User: The target is the SOS response protein UmuD, from Gammaproteobacteria: MSACVLGRAGPGRALRIPLFLERVSAGFPSPAADYVEQTLDLNELCIRRPAATFFVRVSGDSMAGAGIQPEDVLVVDRSLKARHGDIVIASIHGEMVVKALELRPRARLVPRNPNYAPIEITEDSGFEVFGVVTGVVRQLARSS

The starting design is a 75-residue minibinder: SDEEELLERIDYAFRFFREILEVYMEKRGFSEEEKEREREKLRRKRRAAREGLELPILEIKDDGSIGVTLARVRR

Co-folded model of the target and the binder:
Amino acid sequence: MSACVLGRAGPGRALRIPLFLERVSAGFPSPAADYVEQTLDLNELCIRRPAATFFVRVSGDSMAGAGIQPEDVLVVDRSLKARHGDIVIASIHGEMVVKALELRPRARLVPRNPNYAPIEITEDSGFEVFGVVTGVVRQLARSS
Amino acid sequence: SDEEELLERIDYAFRFFREILEVYMEKRGFSEEEKEREREKLRRKRRAAREGLELPILEIKDDGSIGVTLARVRR
Repeated sequence: MSACVLGRAGPGRALRIPLFLERVSAGFPSPAADYVEQTLDLNELCIRRPAATFFVRVSGDSMAGAGIQPEDVLVVDRSLKARHGDIVIASIHGEMVVKALELRPRARLVPRNPNYAPIEITEDSGFEVFGVVTGVVRQLARSS
Repeated sequence: SDEEELLERIDYAFRFFREILEVYMEKRGFSEEEKEREREKLRRKRRAAREGLELPILEIKDDGSIGVTLARVRR
């Protein structure tokens, strides 16, 4: 059982946003049945995220091996310090990219697709991280 | 209210996208004229996003360039 905690004892902040998603029961396979949402822990959905979350859509497939497909929307948290293995939004050589950051044995931006080459990070690269990818959203429902 | 919260999130996202845009334009060597055109495009998107209560999404294209689109976010 989970609950969304909206008020806190103490200071005068009041945040009264109960966010509940309708639970979707698993159905029988049928030609038109699509399931968009399942029972979720709504406390996790109602947790106030840092004001540093933003959304990025990618058009390439260099991260396909990480489960990121073209046109996916990435949930990006700019408050996180990027670590070895994180997928980051970064600039390098004047281009904006989405790649895995590898710091060992040396600093590189690494695609998760064997058809693409790693990008070495050097003093001349103009490298800057803008955020760490924490989630991937892909629309599963069909609508018109 | 939910509307005020969404507007704050929209504004925050656009401030950050402005930071990204400025870094991008500087590293790509945009002229001041080109930079101002891009800034105006972003300002127009922000106005539209606020009017429509839509969150901006940063687009990162295959060639490493960027853009912004708007999407309705269900709560």

Where does it sit?

Advisor: Its first helix lies across the target's Phe54, Met96 and Phe130, while its first strand pairs with the target's Phe55 to Ser59. All structures and binding effects here are computed predictions, not measurements. Each variant is built on and compared with the template, the best design so far.

User: What does changing valine 23 to threonine and proline 56 to arginine do to affinity?

Advisor: Val23 rests on the target's Phe130, and Pro56 grazes its Phe55. The pair sharply lowers predicted affinity. No reliable pose emerges; added polarity beside Phe130 or the loss of proline's rigidity could be responsible.

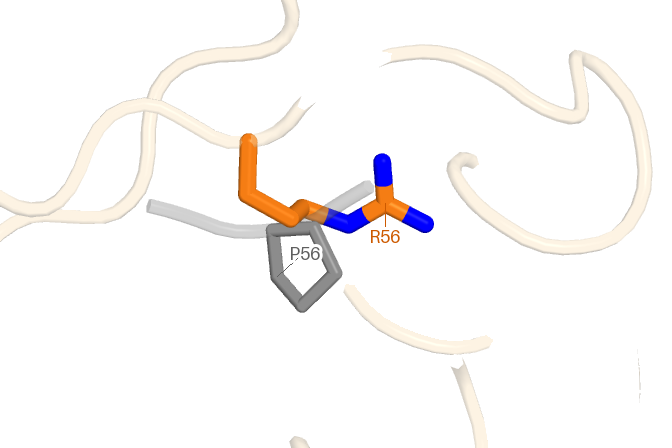
Proline 56 to arginine, overlaid on the earlier pose, with the old side chain gray, the new orange, and no target residue (blue elsewhere) near enough to draw. Dashes in these pictures mark polar contacts in a single prediction; the text goes by what most predictions agree on, which may be fewer bonds.

User: Do tyrosine 12 to glutamine and isoleucine 20 to leucine leave binding better or worse?

Advisor: Tyr12 contacts the target's Ala51 and Arg78, and Ile20 its Met96 and Phe130. Predicted binding is worse. Leu20 keeps both partners, but Gln12 only brushes Ala51 and Phe54, and the binder shifts, taking its Phe17 off Phe54. Looser helix packing is a plausible cause.

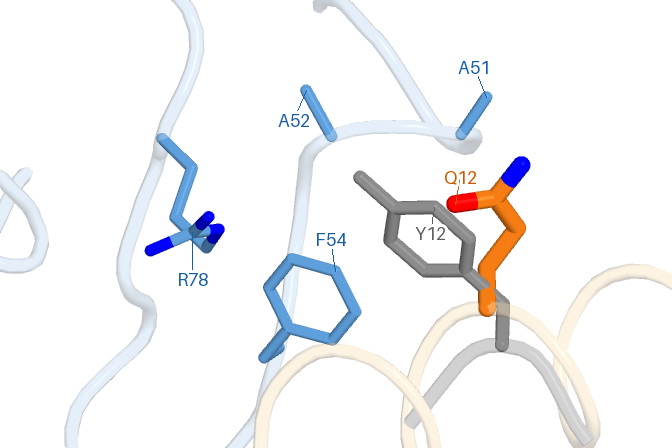
Tyrosine 12 to glutamine, with target Ala51, Phe54 and Arg78.

User: How do arginine 9 to leucine and tyrosine 24 to lysine look for binding?

Advisor: Arg9 has no stable partner, and Tyr24 skims the target's Gly94 and Met96. Modelled binding deteriorates. Leu9 grazes the target's Pro50 and Thr53, while Lys24 holds nothing. The shifted binder gains contacts, including a salt bridge from its Arg28 to Glu95, but loses packing against the target's Phe130 and Ile89, which may matter more.

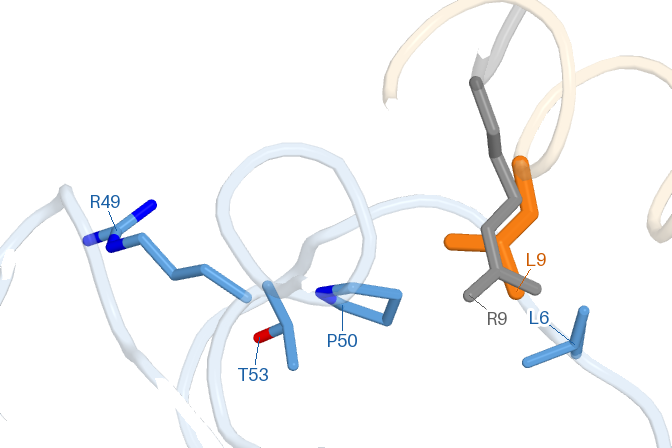
Arginine 9 to leucine, with target Pro50 and Thr53.

User: What happens to affinity with arginine 9 to aspartate and isoleucine 20 to phenylalanine?

Advisor: Arg9 is unengaged, while Ile20 sits against the target's Met96 and Phe130. Predicted affinity falls steeply. The pose is uncertain, though a bulky ring might crowd that patch, and the charge reversal could also contribute.

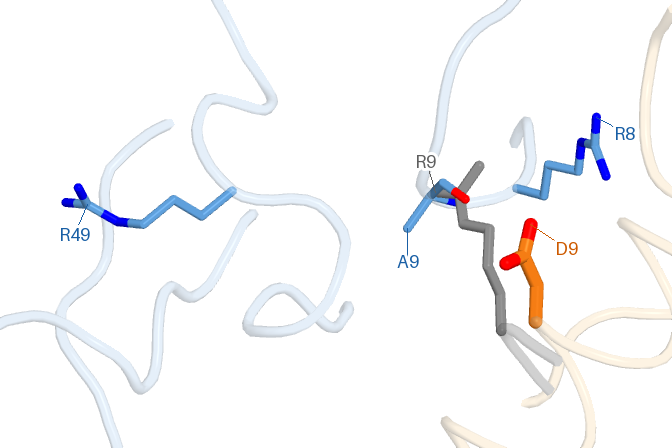
Arginine 9 to aspartate, with target Arg8, Ala9 and Arg49.

User: Tell me whether isoleucine 57 to tyrosine is better or worse than the template.

Advisor: Ile57, on the pairing strand, lies against the target's Phe55, Val56 and Arg57. Binding is predicted to be far worse. No dependable pose results, so perhaps tyrosine is too large to let the strands pair.

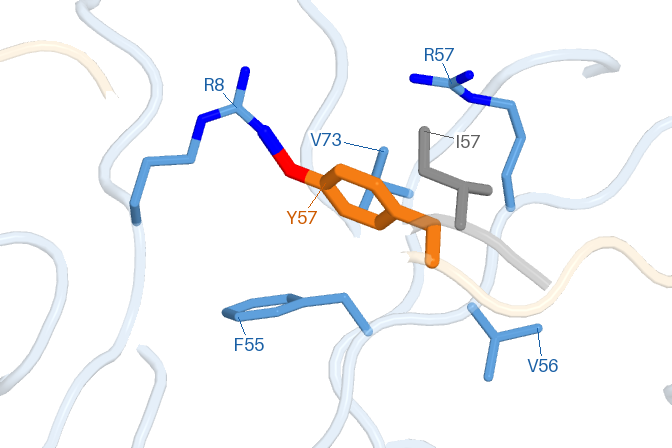
Isoleucine 57 to tyrosine, with target Phe55, Val56 and Arg57.

User: How does aspartate 63 to glutamate look?

Advisor: Asp63, in a loop, lightly touches the target's Glu95. Computed binding is about unchanged. The pose moves, but Glu63 keeps that faint contact, suggesting the acid's length matters little.

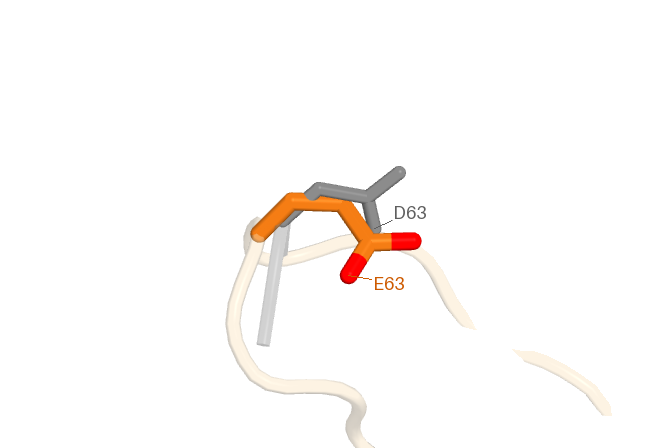
Aspartate 63 to glutamate, with the old binder overlaid on the new pose and no target residue in drawing range.

User: What does isoleucine 20 to valine do to affinity?

Advisor: Ile20 meets the target's Met96 and Phe130. The change lowers predicted affinity. Val20 reaches both, but with one carbon fewer it probably fills the hydrophobic space less completely.

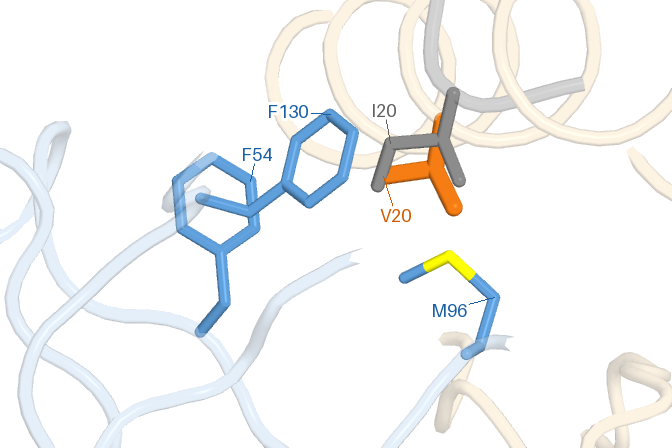
Isoleucine 20 to valine, with target Phe54, Met96 and Phe130.

User: Is binding better or worse with aspartate 2 to phenylalanine and glycine 64 to methionine?

Advisor: Asp2 has no lasting contact, while Gly64 shares a backbone hydrogen bond with the target's Met96. Expected binding is worse. Phe2 stays free, and Met64 loses that bond, merely brushing Glu95. The binder moves, gaining contact with the target's Gly94 but losing Ile89 packing and a hydrogen bond to Arg57. Position 64 may need glycine's smallness or flexibility.

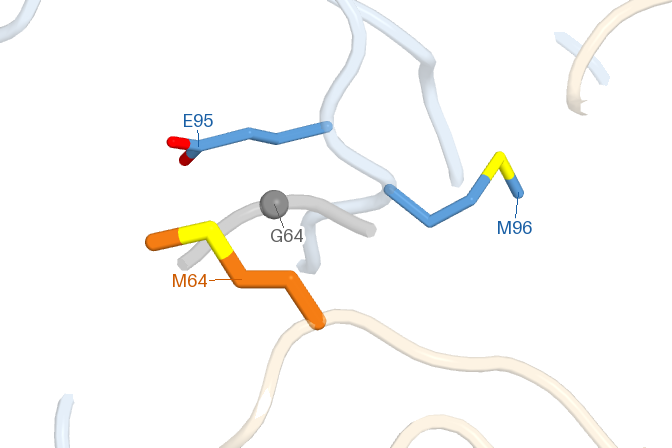
Glycine 64 to methionine, with target Glu95 and Met96.

User: How do tyrosine 12 to isoleucine and isoleucine 57 to valine look?

Advisor: Tyr12 leans on the target's Ala51 and Arg78, and Ile57 on its Phe55 to Arg57. Modelled binding deteriorates greatly. The binder cannot be placed reliably; shrinking both side chains may loosen helix and strand together.

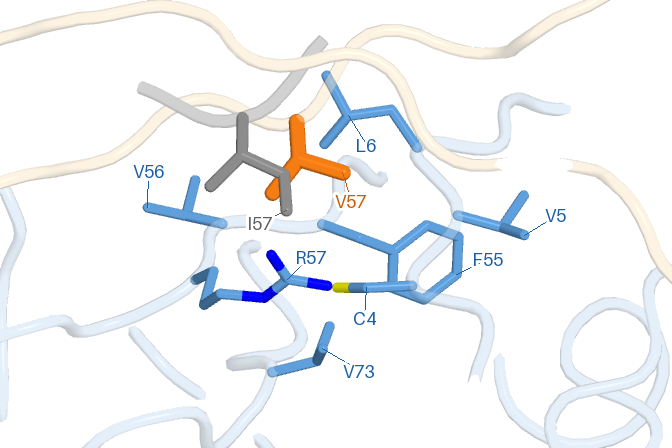
Isoleucine 57 to valine, with target Phe55, Val56, Arg57 and Val73.

User: What does tyrosine 12 to arginine do to affinity?

Advisor: Tyr12 touches the target's Ala51 and Arg78. The change raises predicted affinity, and this variant becomes the template. Arg12 retains only the Ala51 contact, so its own contacts don't explain the gain.

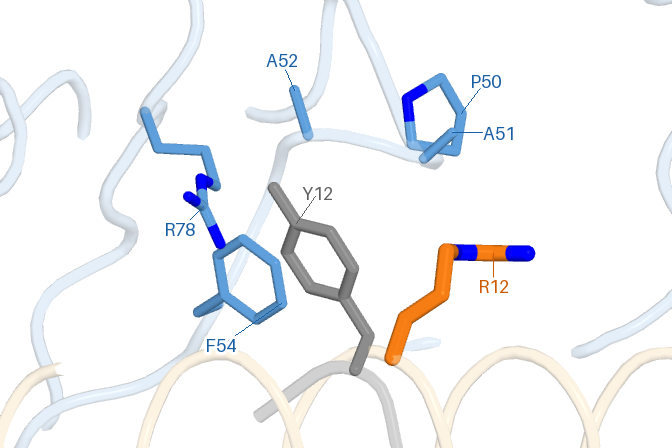
Tyrosine 12 to arginine, with target Pro50, Ala51 and Arg78.

User: Do arginine 9 to phenylalanine and phenylalanine 16 to tyrosine leave binding better or worse?

Advisor: In this template, Arg9 contacts the target's Pro50 and hydrogen-bonds to its backbone, while Phe16 meets Phe54, Arg78 and Phe130. Predicted binding is better, and both changes carry forward. Phe9 settles against the target's Phe55; Tyr16 hydrogen-bonds to Ala51's backbone and lies against Ala52, Phe54 and Arg78. The binder's Ile20 gains Phe54 as Ala13 loses it, and its Val23 and Leu55 add packing. The new ring, the hydroxyl or both could be helping.

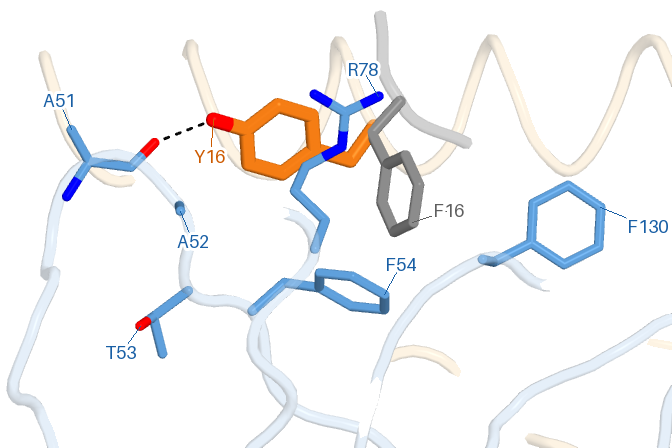
Phenylalanine 16 to tyrosine, with target Ala51, Ala52, Phe54 and Arg78.

User: How does aspartate 2 to serine look for binding?

Advisor: Asp2, at the start of the helix, has no regular partner. The result is unremarkable, with predicted binding about level. Ser2 finds none either, which is probably why.

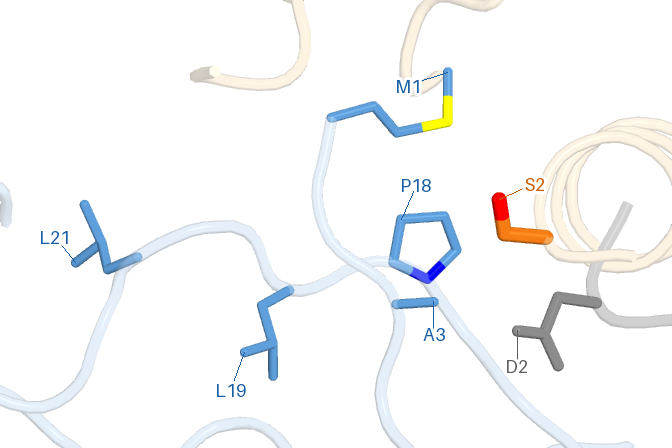
Aspartate 2 to serine, with target Met1, Ala3 and Pro18.

User: What does glutamate 5 to phenylalanine do to affinity?

Advisor: Glu5, early in the helix, makes no persistent contact. Computed affinity holds steady. In a shifted pose, Phe5 grazes the target's Leu6, Phe9 also meets it, and the binder's Arg72 forms a salt bridge with Glu22. These peripheral contacts apparently add little.

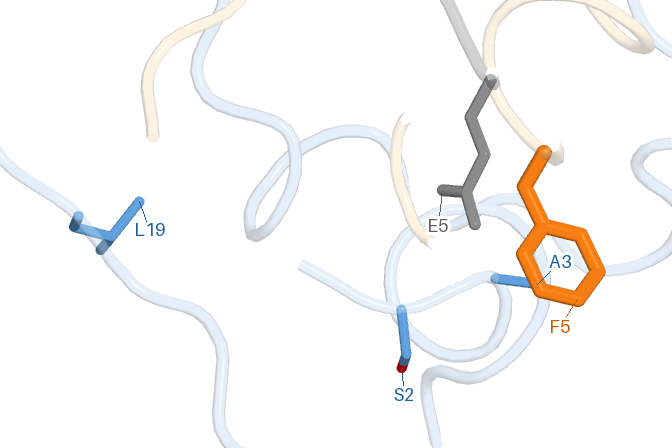
Glutamate 5 to phenylalanine, with target Ser2, Ala3 and Leu19.

User: Tell me whether phenylalanine 9 to leucine with arginine 12 to isoleucine is better or worse.

Advisor: Phe9 rests on the target's Phe55, and Arg12 on its Ala51. Modelled binding is worse. The binder shifts, with Ile12 still on Ala51 and Leu9 on the target's Pro50. Losing the aromatic pairing may hurt, as may losing arginine.

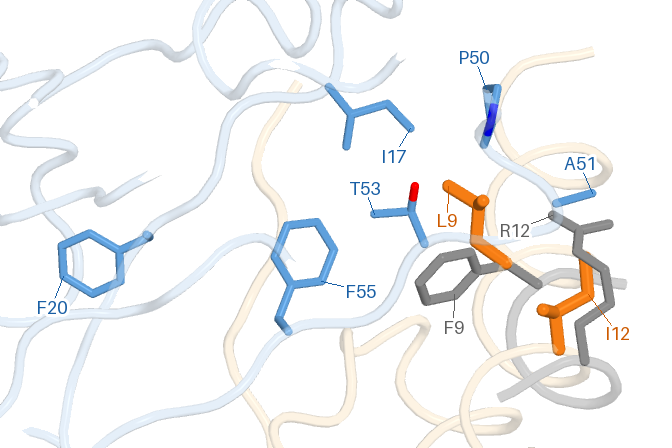
Phenylalanine 9 to leucine and arginine 12 to isoleucine, with target Pro50, Ala51 and Phe55.

User: How does arginine 74 to glutamate look?

Advisor: Arg74, in the tail, just reaches the target's Phe20. Expected binding is essentially unchanged. Glu74 lets go, while the binder's Arg12 gains a hydrogen bond to the target's Pro50 backbone. The charge here seems unimportant.

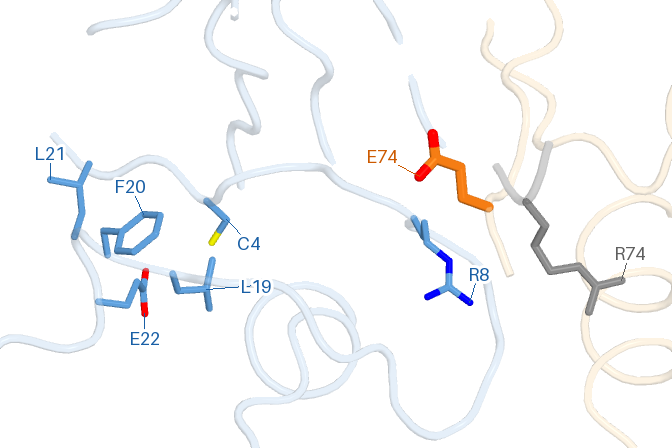
Arginine 74 to glutamate, with target Phe20, Leu21 and Glu22.

User: What do glutamate 5 to aspartate and lysine 27 to glutamine do to affinity?

Advisor: Glu5 is free, and Lys27, late in the helix, lies against the target's Gly126. Predicted affinity hardly moves. Asp5 stays free; in a shifted pose, Gln27 hydrogen-bonds to the target's Ser91 and the backbones of Gly94 and Gly126. Those bonds may only repay the cost of displacing water.

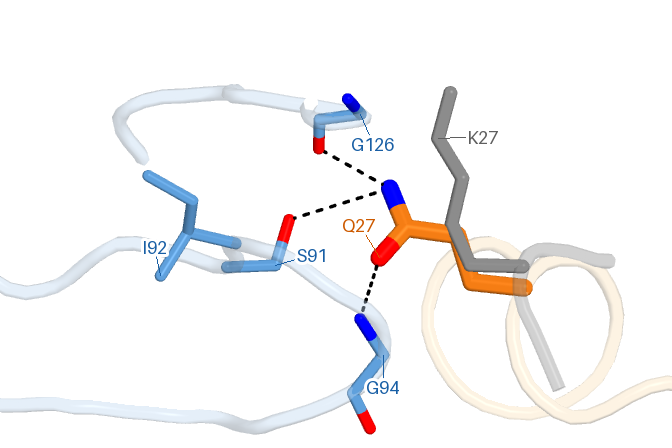
Lysine 27 to glutamine, with target Ser91, Gly94 and Gly126.

User: Does phenylalanine 17 to arginine leave binding better or worse?

Advisor: Phe17, in mid-helix, presses against the target's Phe54. Predicted binding is far worse. There is no trustworthy pose, but trading a ring for a charge probably disrupts this hydrophobic patch.

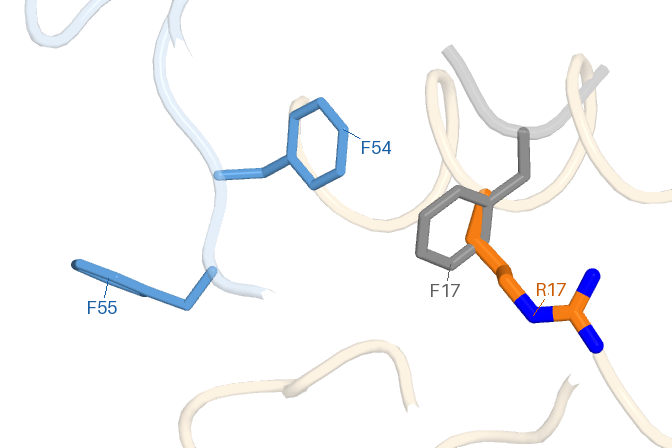
Phenylalanine 17 to arginine, with target Phe54 and Phe55.

User: How do lysine 27 to arginine and glutamate 54 to leucine look?

Advisor: Lys27 touches the target's Gly126, while Glu54, in a binder loop, has no settled contact. Modelled binding improves, and both changes enter the template. Arg27 adds a hydrogen bond to Gly126's backbone, Leu54 stays off the target, and a shift separates the binder's Val23 from Glu128. The bond might help, but Gln27 made one without benefit, so an indirect effect of Leu54 is also possible.

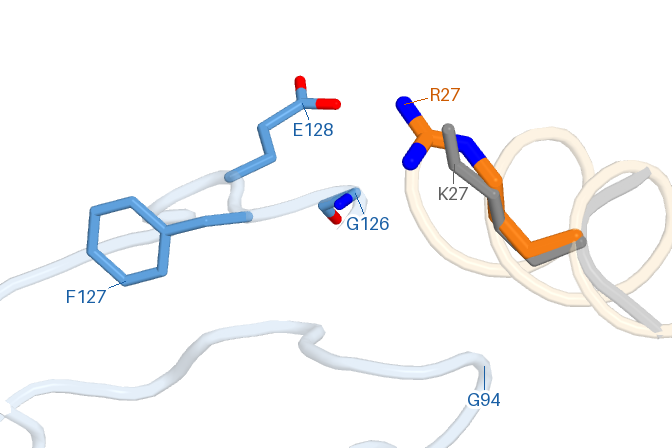
Lysine 27 to arginine, with the old binder overlaid on the new pose, near target Gly94, Gly126 and Glu128.

User: What does tyrosine 24 to phenylalanine do to affinity?

Advisor: Tyr24 skims the target's Gly94 and Met96. Nothing meaningful happens to predicted affinity, so the template stays. Phe24 makes the same light contacts, suggesting the hydroxyl is dispensable.

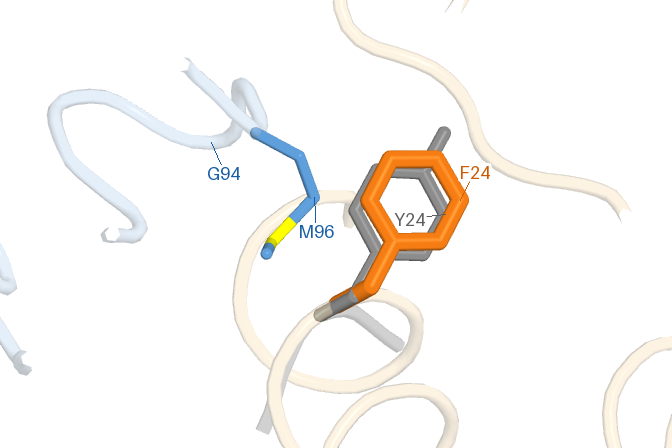
Tyrosine 24 to phenylalanine, with target Gly94 and Met96.

User: Which design is best overall?

Advisor: The one carrying Phe9, Arg12, Tyr16, Arg27 and Leu54, which has a confidently modelled interface and is predicted to bind far better than the start: SDEEELLEFIDRAFRYFREILEVYMERRGFSEEEKEREREKLRRKRRAAREGLLLPILEIKDDGSIGVTLARVRR

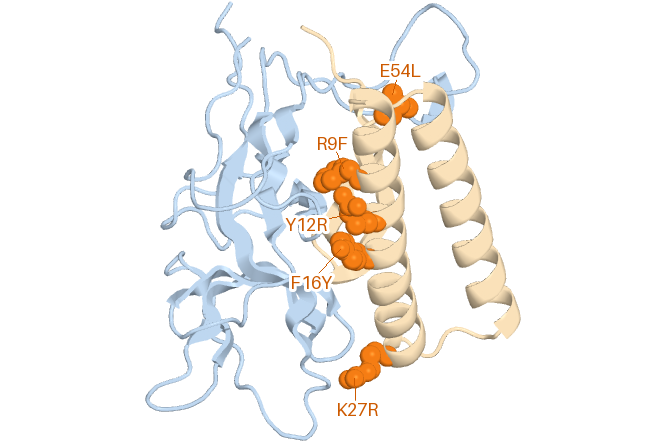
The final complex, with the target pale blue, the binder pale orange and the changed side chains as orange spheres.

User: What does this target want from a binder?

Advisor: The predictions favor a hydrophobic helix face beside a paired strand. On the helix, that means aromatic Phe17 against the target's Phe54, and Ile20, preferred over valine, against Phe54, Met96 and Phe130. Arginine is favored at 12, beside the target's Ala51. Phe9 and Tyr16 are favored as a pair, supplying a ring for the target's Phe55 and a hydrogen bond to Ala51. Arg27 and Leu54 are likewise supported only together.

Along the strands, the binder's Leu58 and Ile60 pair with the target's backbone, aliphatic Ile57 fits against its Phe55 to Arg57, and Gly64 bonds to its Met96.

The predictions argue against arginine at 17 and tyrosine at 57 and, less certainly because other changes accompany them, against bulk at 20 or 64. Changes at the binder's ends, and extra hydrogen bonds at the rim, are expected to offer little by themselves.